Fitting a Small Helical Protein to an Alanine-Rich Helical Surface

A surface built from helices and lined with alanines offers a binder shallow contacts and few deep pockets. This site, on the DUF4142 domain-containing protein from Sphingomonas crocodyli, poses that problem. Its alanines ask for close nonpolar contact, while Ser73, Ser92, Gln99, Lys70, Lys95 and Glu100 scatter polar and charged groups among them.

Target sequence: MSAQTYVMKAGASDLYEKTASQIALESTTNPGVKSFATMMVSDHSQSSAKVKAAAAKSGLTVKPPVLEPKQQSMIAALRATKGPARDALYISQQKAAHQEALALHQSYGKSGTSVPLKTAAGEIVPVVQHHIEILAKMK

The binder is a 67-residue protein with three helices. In helix 1, Phe5 covers the target's Ser73, Ala76 and Ala77. In helix 2, Leu21, Tyr24, Ile25 and Ile28 run along Thr81, Ala88, Leu89 and Ser92. The loop after helix 2 reaches Ala96 and Glu100, and Tyr41 in helix 3 meets Lys70 and Met74.

Starting sequence, the first parent: DFNPFEFLRERLGPRGFARFLAKYIEFINRAAEAGRVDFDYDGRIDRALRRLFPGDVAREFLRRLRQ

Co-folded model of the target and the binder:
Amino acid sequence: MSAQTYVMKAGASDLYEKTASQIALESTTNPGVKSFATMMVSDHSQSSAKVKAAAAKSGLTVKPPVLEPKQQSMIAALRATKGPARDALYISQQKAAHQEALALHQSYGKSGTSVPLKTAAGEIVPVVQHHIEILAKMK
Amino acid sequence: DFNPFEFLRERLGPRGFARFLAKYIEFINRAAEAGRVDFDYDGRIDRALRRLFPGDVAREFLRRLRQ
């Protein structure tokens, strides 16, 4: 995976996480969902800042992130869903999206060619792993 | 501006949409529990709709989603 592709995919992943979590925060009355979604906005903003800084050190021009077609579909589903069903859909999406994000950052951290971006990926892995542990305990 | 899931909600009604969501969530959860990456969300939507509703609903949804 190229450095440019990693930056694009990492940016899209974080944009999805922030957008989905903001939608959940608009409606949720579940304290666990509220706490988790708040953490997602904060942690994925920090992850985006790490990747952007590392990309600059690698000489890359970073464009604003855009959602992938599947992420657009996931956001559309959340917007169309209301009440406790939105919370359930959000948590299901979070479980799937974090598995995908973990694989992305682990792969680049292991096999990437940009040292600044490999370092950023390696720092993001434990953050994503912590989110996965929290999600596994949520009902 | 167009949300295909709002189209589904309107087409299926509240009960039909709730049944669709339950099946869609089940498919997402199964993939996540298996540690799968690169989910085929469109295929899971199609499969859920075909199991619950006439095939013309699934075809129309996928057409709108791909626009």

The structures and binding effects described here are computed estimates, and only experiments could confirm them.

The first variant carries aspartate in place of Asn29, in helix 2, and arginine in place of Val37, in the loop that follows. Predicted affinity after this pair of mutations stands far below that of the parent sequence. Asp29 keeps the hydrogen bond that Asn29 makes to the target's Ser92, but Arg37 loses Val37's contact with Glu100 and finds no steady partner. That loss may contribute, though the pair cannot apportion the damage. The parent sequence stands.

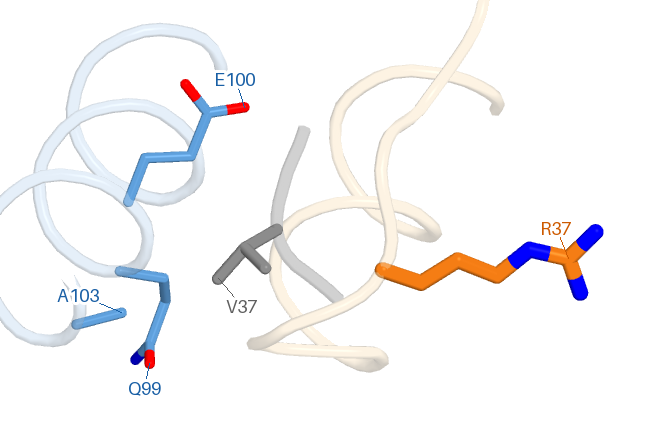
Arginine in place of Val37 near the target's Gln99, Glu100 and Ala103, with the old side chain gray, the new one orange and the target's residues blue. Each close-up shows one of several predicted models, with close polar atoms joined by dashes; a bond that most other predictions lack is treated as absent in the text.

The next variant isolates arginine in place of Val37. The mutation compromises predicted affinity for the target, a plain loss rather than a large one. Arg37 now lies against the target's Ala103 instead of Glu100, and Phe17 in the binder's helix 2 gives up its contact with Ala80. A long, charged side chain probably replaces a compact nonpolar one poorly here. The parent sequence is retained.

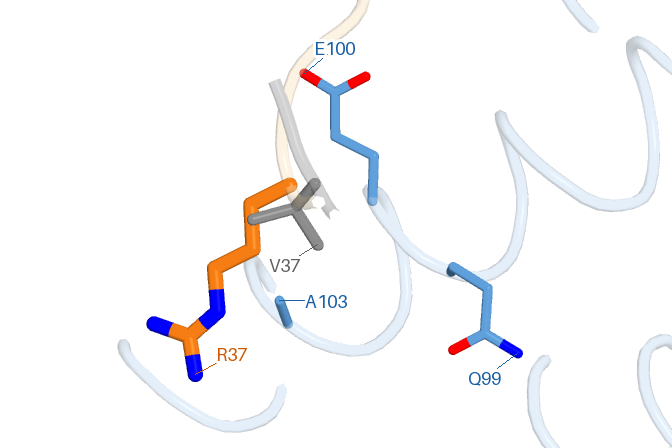
Arginine alone in place of Val37, beside the target's Gln99, Glu100 and Ala103.

Another variant places glutamate in place of Ala18 and leucine in place of Ile28, both in helix 2. It behaves as a binder predicted to be equivalent to the parent sequence. Neither Ala18 nor Glu18 has a steady target contact. Leu28 keeps Ile28's contact with the target's Ser92 and adds Gln93, while the neighboring Ile25 also reaches Ser92. Leucine and isoleucine are similar in size and polarity, which may be why little changes. Neither mutation is carried forward.

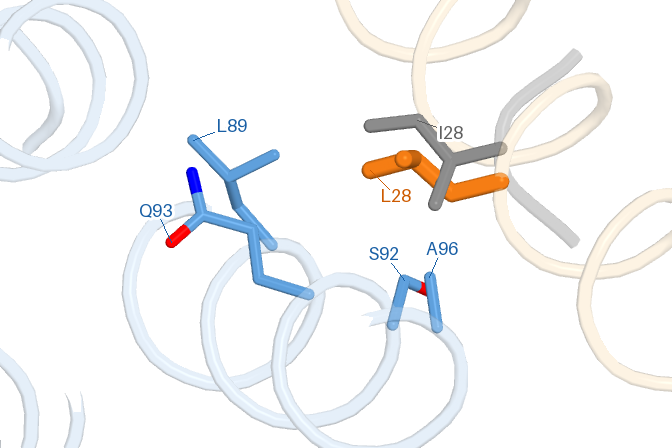
Leucine in place of Ile28, near the target's Leu89, Ser92, Gln93 and Ala96.

The binder is next altered by alanine in place of Ile25, in the middle of helix 2. Its predicted grip on the target is thereby greatly loosened. Ile25 fills the space over the target's Ala88 and Leu89; Ala25 retains only a marginal contact with Ser92. Binder residues Ala32 and Tyr41 also lose contacts, with Lys95 and with Lys70 and Met74 respectively, although Phe39 gains Lys70. The likely cause is lost nonpolar surface at the center of the helix. The parent sequence is kept.

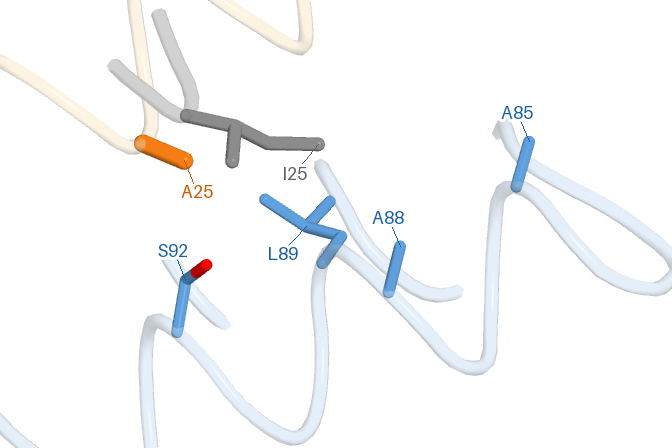
Alanine in place of Ile25, facing the target's Ala85, Ala88, Leu89 and Ser92.

For valine in place of Phe5, in helix 1, the predicted binding outlook is strongly negative. Phe5 spreads its ring over the target's Ser73, Ala76 and Ala77. With Val5 the model settles on no dependable arrangement, so there are no new contacts to read. Valine is smaller and lacks the aromatic ring, and it may cover too little of this patch. The parent sequence is unchanged.

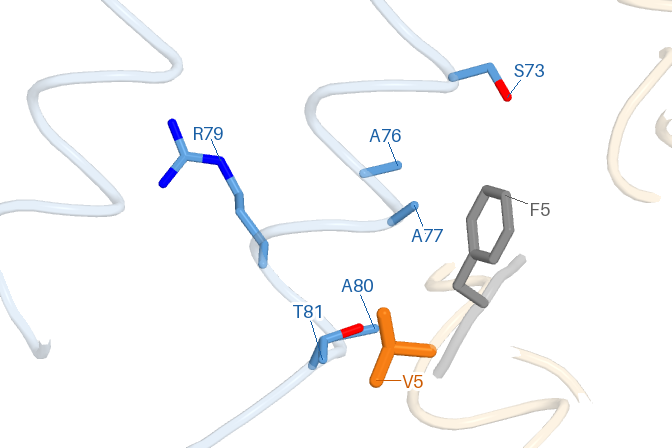
Valine in place of Phe5, laid onto the parent pose near the target's Ser73, Ala76, Ala77, Arg79, Ala80 and Thr81.

The following variant has phenylalanine in place of Asn3, in the loop before helix 1, and histidine in place of Asp38, in the loop after helix 2. Predicted affinity stands far below that of the parent sequence. Asn3 both touches the target's Ala76 and hydrogen-bonds to its backbone, a bond that a phenylalanine side chain cannot make. Asp38 hydrogen-bonds through its own backbone to Glu100, despite the like charge nearby. The altered complex has no reliable pose, so the mutations' shares stay unresolved. Neither is retained.

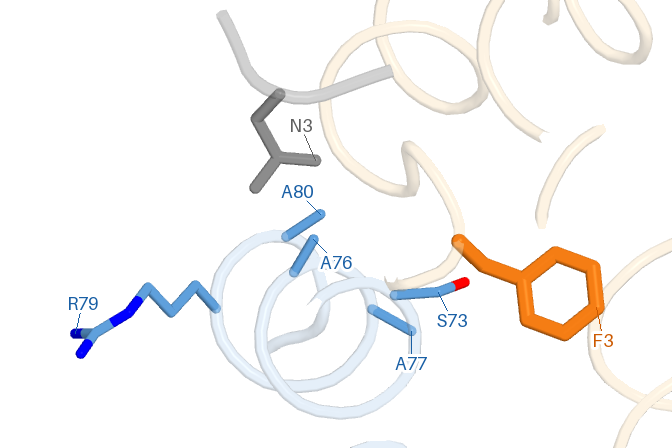
Phenylalanine in place of Asn3, laid onto the parent pose by the target's Ser73, Ala76, Ala77, Arg79 and Ala80.

Arginine in place of Asn3 is then combined with phenylalanine in place of Ile25. Together the mutations severely compromise predicted affinity for the target. The parent's Asn3 bonds to the backbone of the target's Ala76, and its Ile25 lies on Ala88 and Leu89; the variant yields no trustworthy pose in which to find replacements. Both new side chains are larger than the old ones, and crowding is a possible reason, but the pair does not show which matters more. The parent sequence remains.

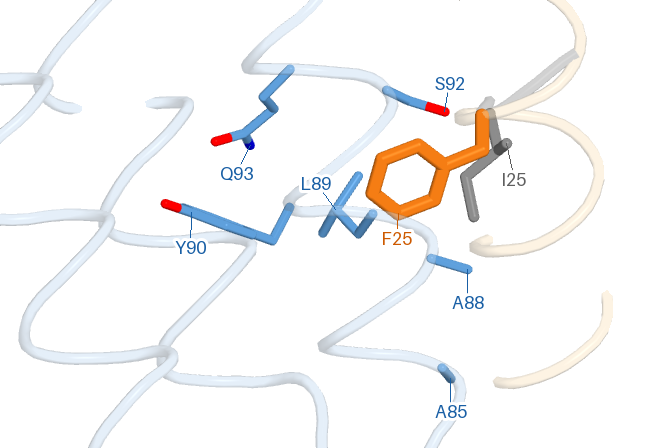
Phenylalanine in place of Ile25, laid onto the parent pose near the target's Ala85, Ala88, Leu89, Tyr90, Ser92 and Gln93.

Next comes phenylalanine in place of Leu21, near the start of helix 2. The variant behaves as a badly compromised binder in the prediction. Leu21 rests against the target's Thr81, whereas the model with Phe21 offers no pose that can be trusted. The bulkier aromatic ring may not fit where leucine does, though the contacts themselves cannot show this. The parent sequence carries on.

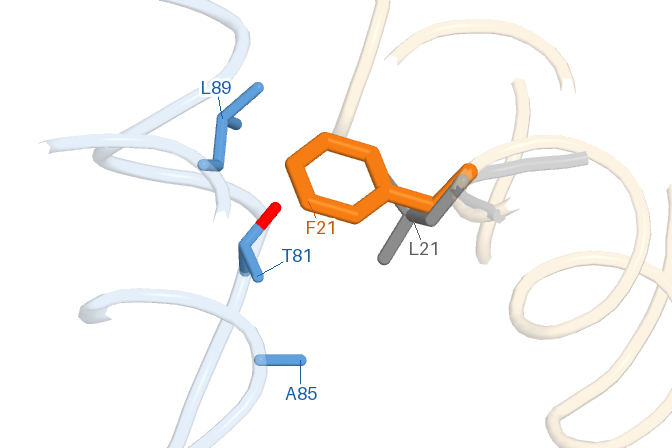
Phenylalanine in place of Leu21, laid onto the parent pose near the target's Thr81, Ala85 and Leu89.

The binder is altered by lysine in place of Glu6, in helix 1, and arginine in place of Ile28, in helix 2. Its predicted grip on the target is thereby greatly loosened. Lys6 has only a faint contact with the target's Ala80, which Glu6 meets more fully. Arg28 gains a hydrogen bond to Ser92 and touches Gln93, yet Phe5 loses Ala76 and Phe17 loses Ala80. The new polar contact apparently does not compensate for the lost nonpolar ones. The blame cannot be divided, and neither mutation is kept.

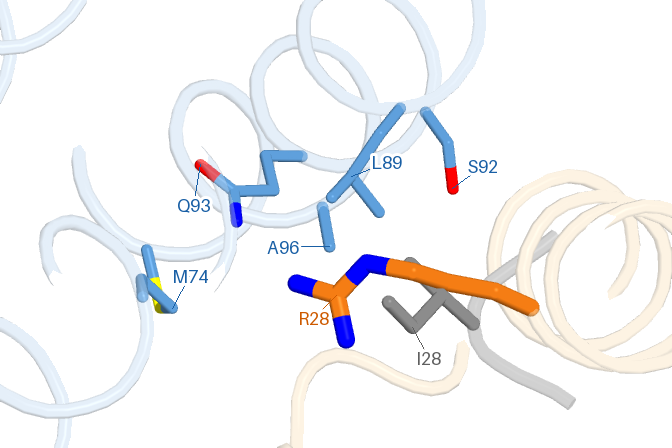
Arginine in place of Ile28, among the target's Met74, Leu89, Ser92, Gln93 and Ala96.

For phenylalanine in place of Asn29, in helix 2, the predicted binding outlook is strongly negative. Asn29 holds a hydrogen bond to the target's Ser92. Phenylalanine's side chain has no hydrogen-bonding group, and the model finds no dependable pose for the variant. Losing that polar partner is a plausible reason for the fall. The parent sequence is still the one to build on.

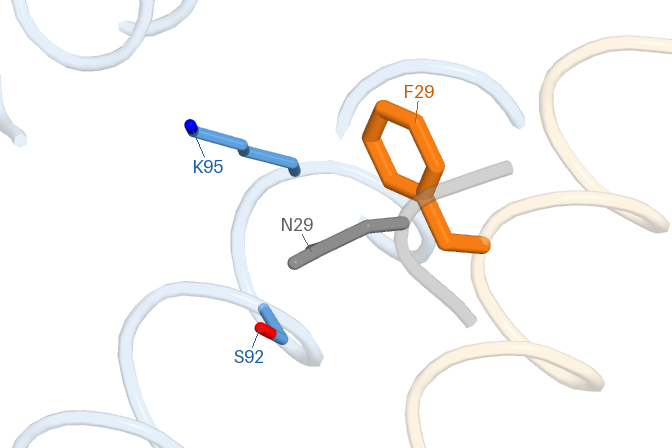
Phenylalanine in place of Asn29, close to the target's Ser92 and Lys95.

A further variant has alanine in place of Gly43, in helix 3. Its predicted affinity stands level with that of the parent sequence. Neither residue has a steady contact with the target, and the one recorded change is that nearby Tyr41 no longer touches Met74. A single added methyl group away from the interface would be expected to matter little. The mutation is not carried forward.

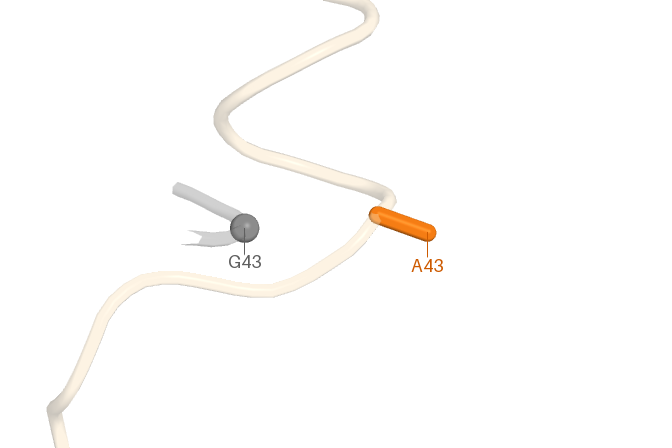
Alanine in place of Gly43, with the old binder laid onto the new pose and no target residue close enough to be drawn.

Isoleucine in place of Phe5 is paired with leucine in place of Phe39, in the loop leading to helix 3. The two mutations severely compromise predicted affinity for the target. In the parent, Phe5 covers the target's Ser73, Ala76 and Ala77, and Phe39 lies on Ala96; the variant has no reliable pose. Each mutation removes an aromatic ring while staying nonpolar, so the loss may reflect a need for aromatic surface. Valine alone at position 5 agrees with that reading, but position 39 is not isolated. The parent sequence stays.

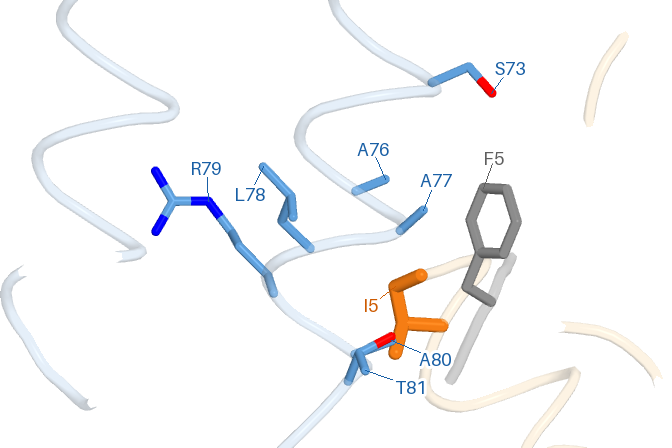
Isoleucine in place of Phe5, laid onto the parent pose near the target's Ser73, Ala76, Ala77, Leu78, Arg79, Ala80 and Thr81.

Alanine in place of Gly35 and alanine in place of Asp38 both alter the loop after helix 2. The variant behaves as a badly compromised binder in the prediction. Gly35 makes slight contact with the target's Gln99, and Asp38 bonds through its backbone to Glu100. No pose emerges clearly enough to show what becomes of either contact. Alanine is less flexible than glycine, which could disturb the loop, but the contacts do not settle the cause. The parent sequence is retained.

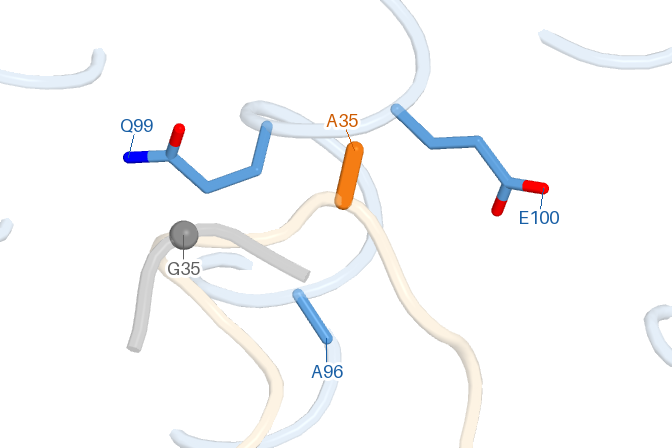
Alanine in place of Gly35, laid onto the parent pose near the target's Ala96, Gln99 and Glu100.

Phenylalanine in place of Leu21 returns, now with tyrosine in place of Arg36, in the loop after helix 2. The predicted grip on the target is again greatly loosened. Phe21 reaches the target's Ala77, Thr81 and Leu89, more than Leu21 does, while Tyr36, like Arg36, has only a slight contact with Gln99. But the whole binder shifts: Pro4, Tyr24 and Tyr41 gain contacts as Phe17, Ile25 and Val37 lose theirs with Ala80, Ala88 and Glu100. Accommodating the larger ring may cost more than it brings. The parent sequence does not change.

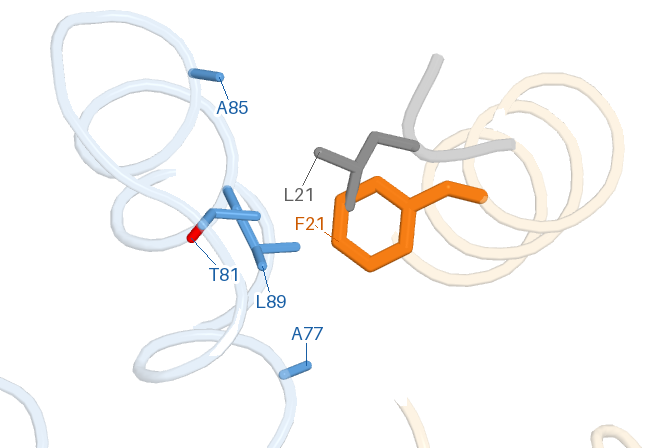
Phenylalanine in place of Leu21, among the target's Ala77, Thr81, Ala85 and Leu89.

Valine in place of Leu21 is now joined by glutamate in place of Arg44, in helix 3. For this pair the predicted binding outlook is positive, a plain gain over the parent sequence. Val21 keeps the contact with the target's Thr81, and neither Arg44 nor Glu44 has a steady one. Nearby, Asp42 gains a hydrogen bond to Ser73. That bond may help, but the contacts do not divide the credit. Both mutations are carried forward in a new parent sequence.

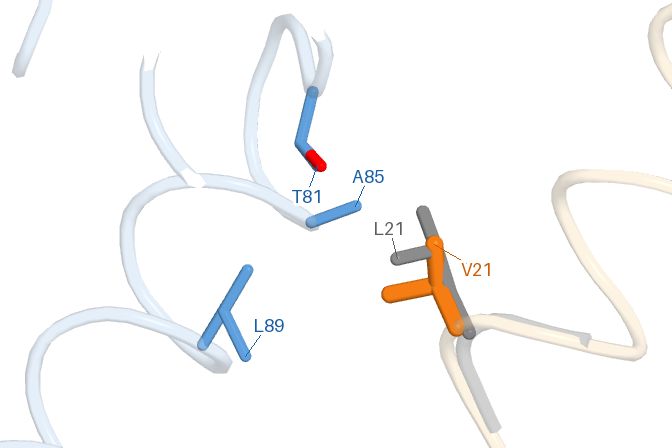
Valine in place of Leu21, near the target's Thr81, Ala85 and Leu89.

Built on that parent, the next variant has aspartate in place of Asn29 and alanine in place of Ile45, in helix 3. Its predicted affinity stands plainly above that of the parent sequence. Asp29 again keeps the hydrogen bond to the target's Ser92, and Ala45 gives up a marginal contact with Ser73. Ile25 gains Ser92 and Phe39 gains Ala96, while Ile28 loses Gln93 and Asp38 lies near the like-charged Glu100. The added contacts may outweigh the losses, but neither mutation can be credited alone. Both enter the new parent sequence.

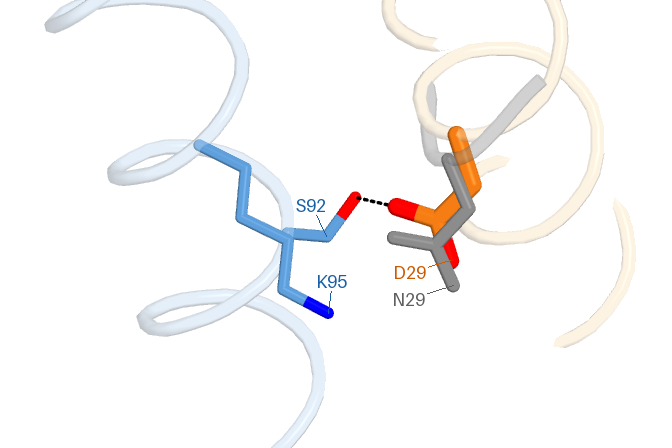
Aspartate in place of Asn29, by the target's Ser92 and Lys95.

One mutation follows: tyrosine in place of Ala32, near the end of helix 2. It boosts predicted affinity for the target, again a plain gain. Ala32 touches only the target's Ala96; Tyr32 lies against Lys95 and Gln99, and its backbone hydrogen-bonds to Gln99. The backbones of Arg36 and Phe39 gain hydrogen bonds to Gln99 and Lys70. A larger side chain with an aromatic ring probably covers more of this edge than a methyl group can. Tyr32 joins the parent sequence.

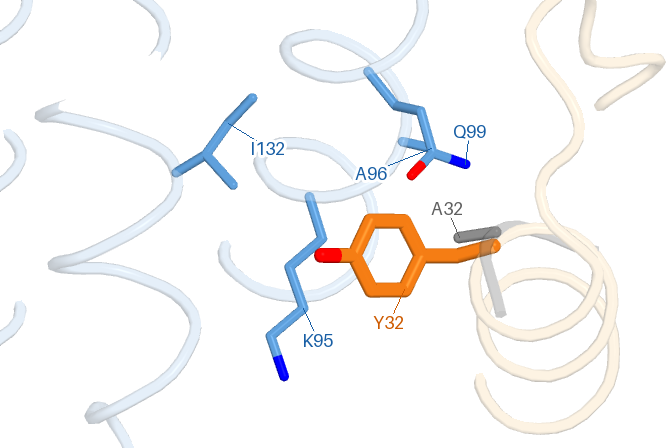
Tyrosine in place of Ala32, near the target's Lys95, Ala96, Gln99 and Ile132.

Against this parent, histidine in place of Ile25 is tried together with alanine in place of Ile28. The variant behaves as a badly compromised binder in the prediction. The two isoleucines lie side by side on the target, Ile25 on Ala88, Leu89 and Ser92, and Ile28 on Ser92. The model gives no dependable pose once both are replaced. One new side chain is more polar and the other smaller, so lost nonpolar contact is a likely reason, with the shares unknown. Neither mutation is kept.

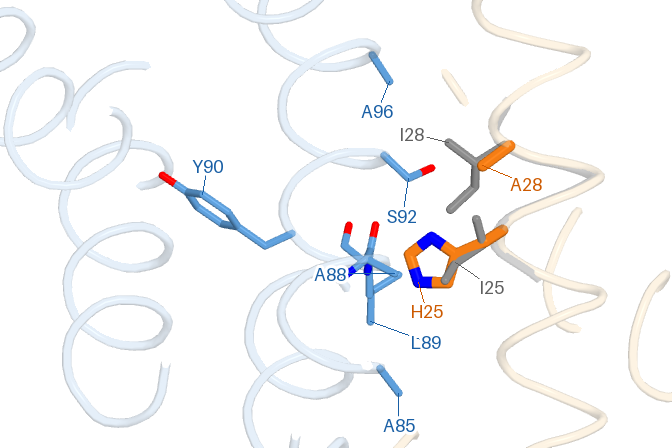
Histidine in place of Ile25 and alanine in place of Ile28, laid onto the parent pose near the target's Ala85, Ala88, Leu89, Tyr90, Ser92 and Ala96.

Proline in place of Tyr32 tests the same helical position again. The binder's predicted grip on the target is thereby greatly loosened. Pro32 has no steady contact where Tyr32 meets the target's Lys95 and Gln99. Arg36 loses its backbone bond to Gln99, Ile25 loses Ser92 and Val37 loses Ala103, while Tyr24 gains Ala77 and Ile28 gains Gln93. Proline lacks a backbone N–H and tends to disrupt helices, which may explain the wider losses. Tyr32 remains.

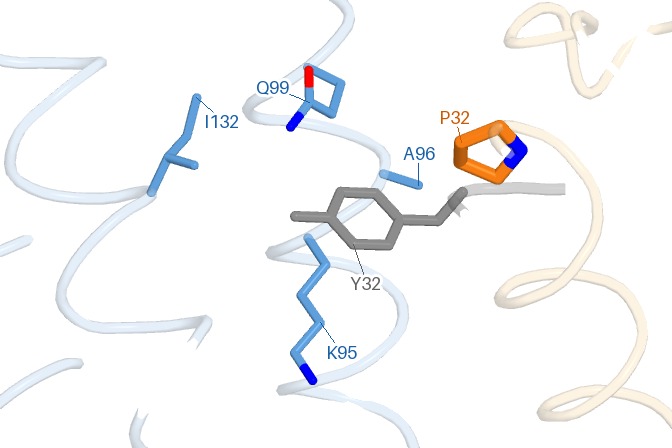
Proline in place of Tyr32, near the target's Lys95, Ala96, Gln99 and Ile132.

The best design is therefore the parent carrying Val21, Asp29, Tyr32, Glu44 and Ala45, with predicted affinity far above that of the starting sequence.

Best sequence: DFNPFEFLRERLGPRGFARFVAKYIEFIDRAYEAGRVDFDYDGEADRALRRLFPGDVAREFLRRLRQ

In its modelled complex, Asp38 forms a salt bridge with the target's Lys70 while still lying near the like-charged Glu100, and Tyr41 hydrogen-bonds to Glu100.

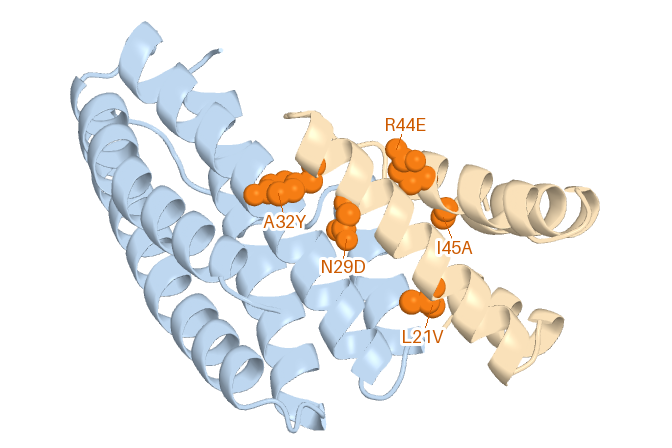
The whole complex, target pale blue and binder pale orange, with the side chains that differ from the starting sequence shown as orange spheres.

The predictions favor a binder that covers the alanine-rich helices with well-sized nonpolar side chains and places polar groups only where they find partners. Position 5 appears to need phenylalanine: valine alone fails in the model, as does isoleucine in a pair. Position 25 favors isoleucine over smaller alanine, and variants with phenylalanine or histidine there also fall, though each carries a second mutation. At position 28 isoleucine or leucine seems suitable, while arginine and alanine appear only in losing pairs.

Position 21, against Thr81, favors a compact aliphatic side chain; phenylalanine is predicted to be harmful alone and in a pair. Position 29 wants a polar partner for Ser92. Asparagine and aspartate both supply one, but aspartate's own effect is never isolated. Position 32 favors tyrosine beside Lys95 and Gln99, and proline should be avoided there. In the following loop, valine at 37 is preferred to arginine. Asn3, Phe39 and Asp38 are best left alone on present evidence, since changes to them appear only in losing pairs. Away from the contacts, as at Gly43, a small change may cost nothing.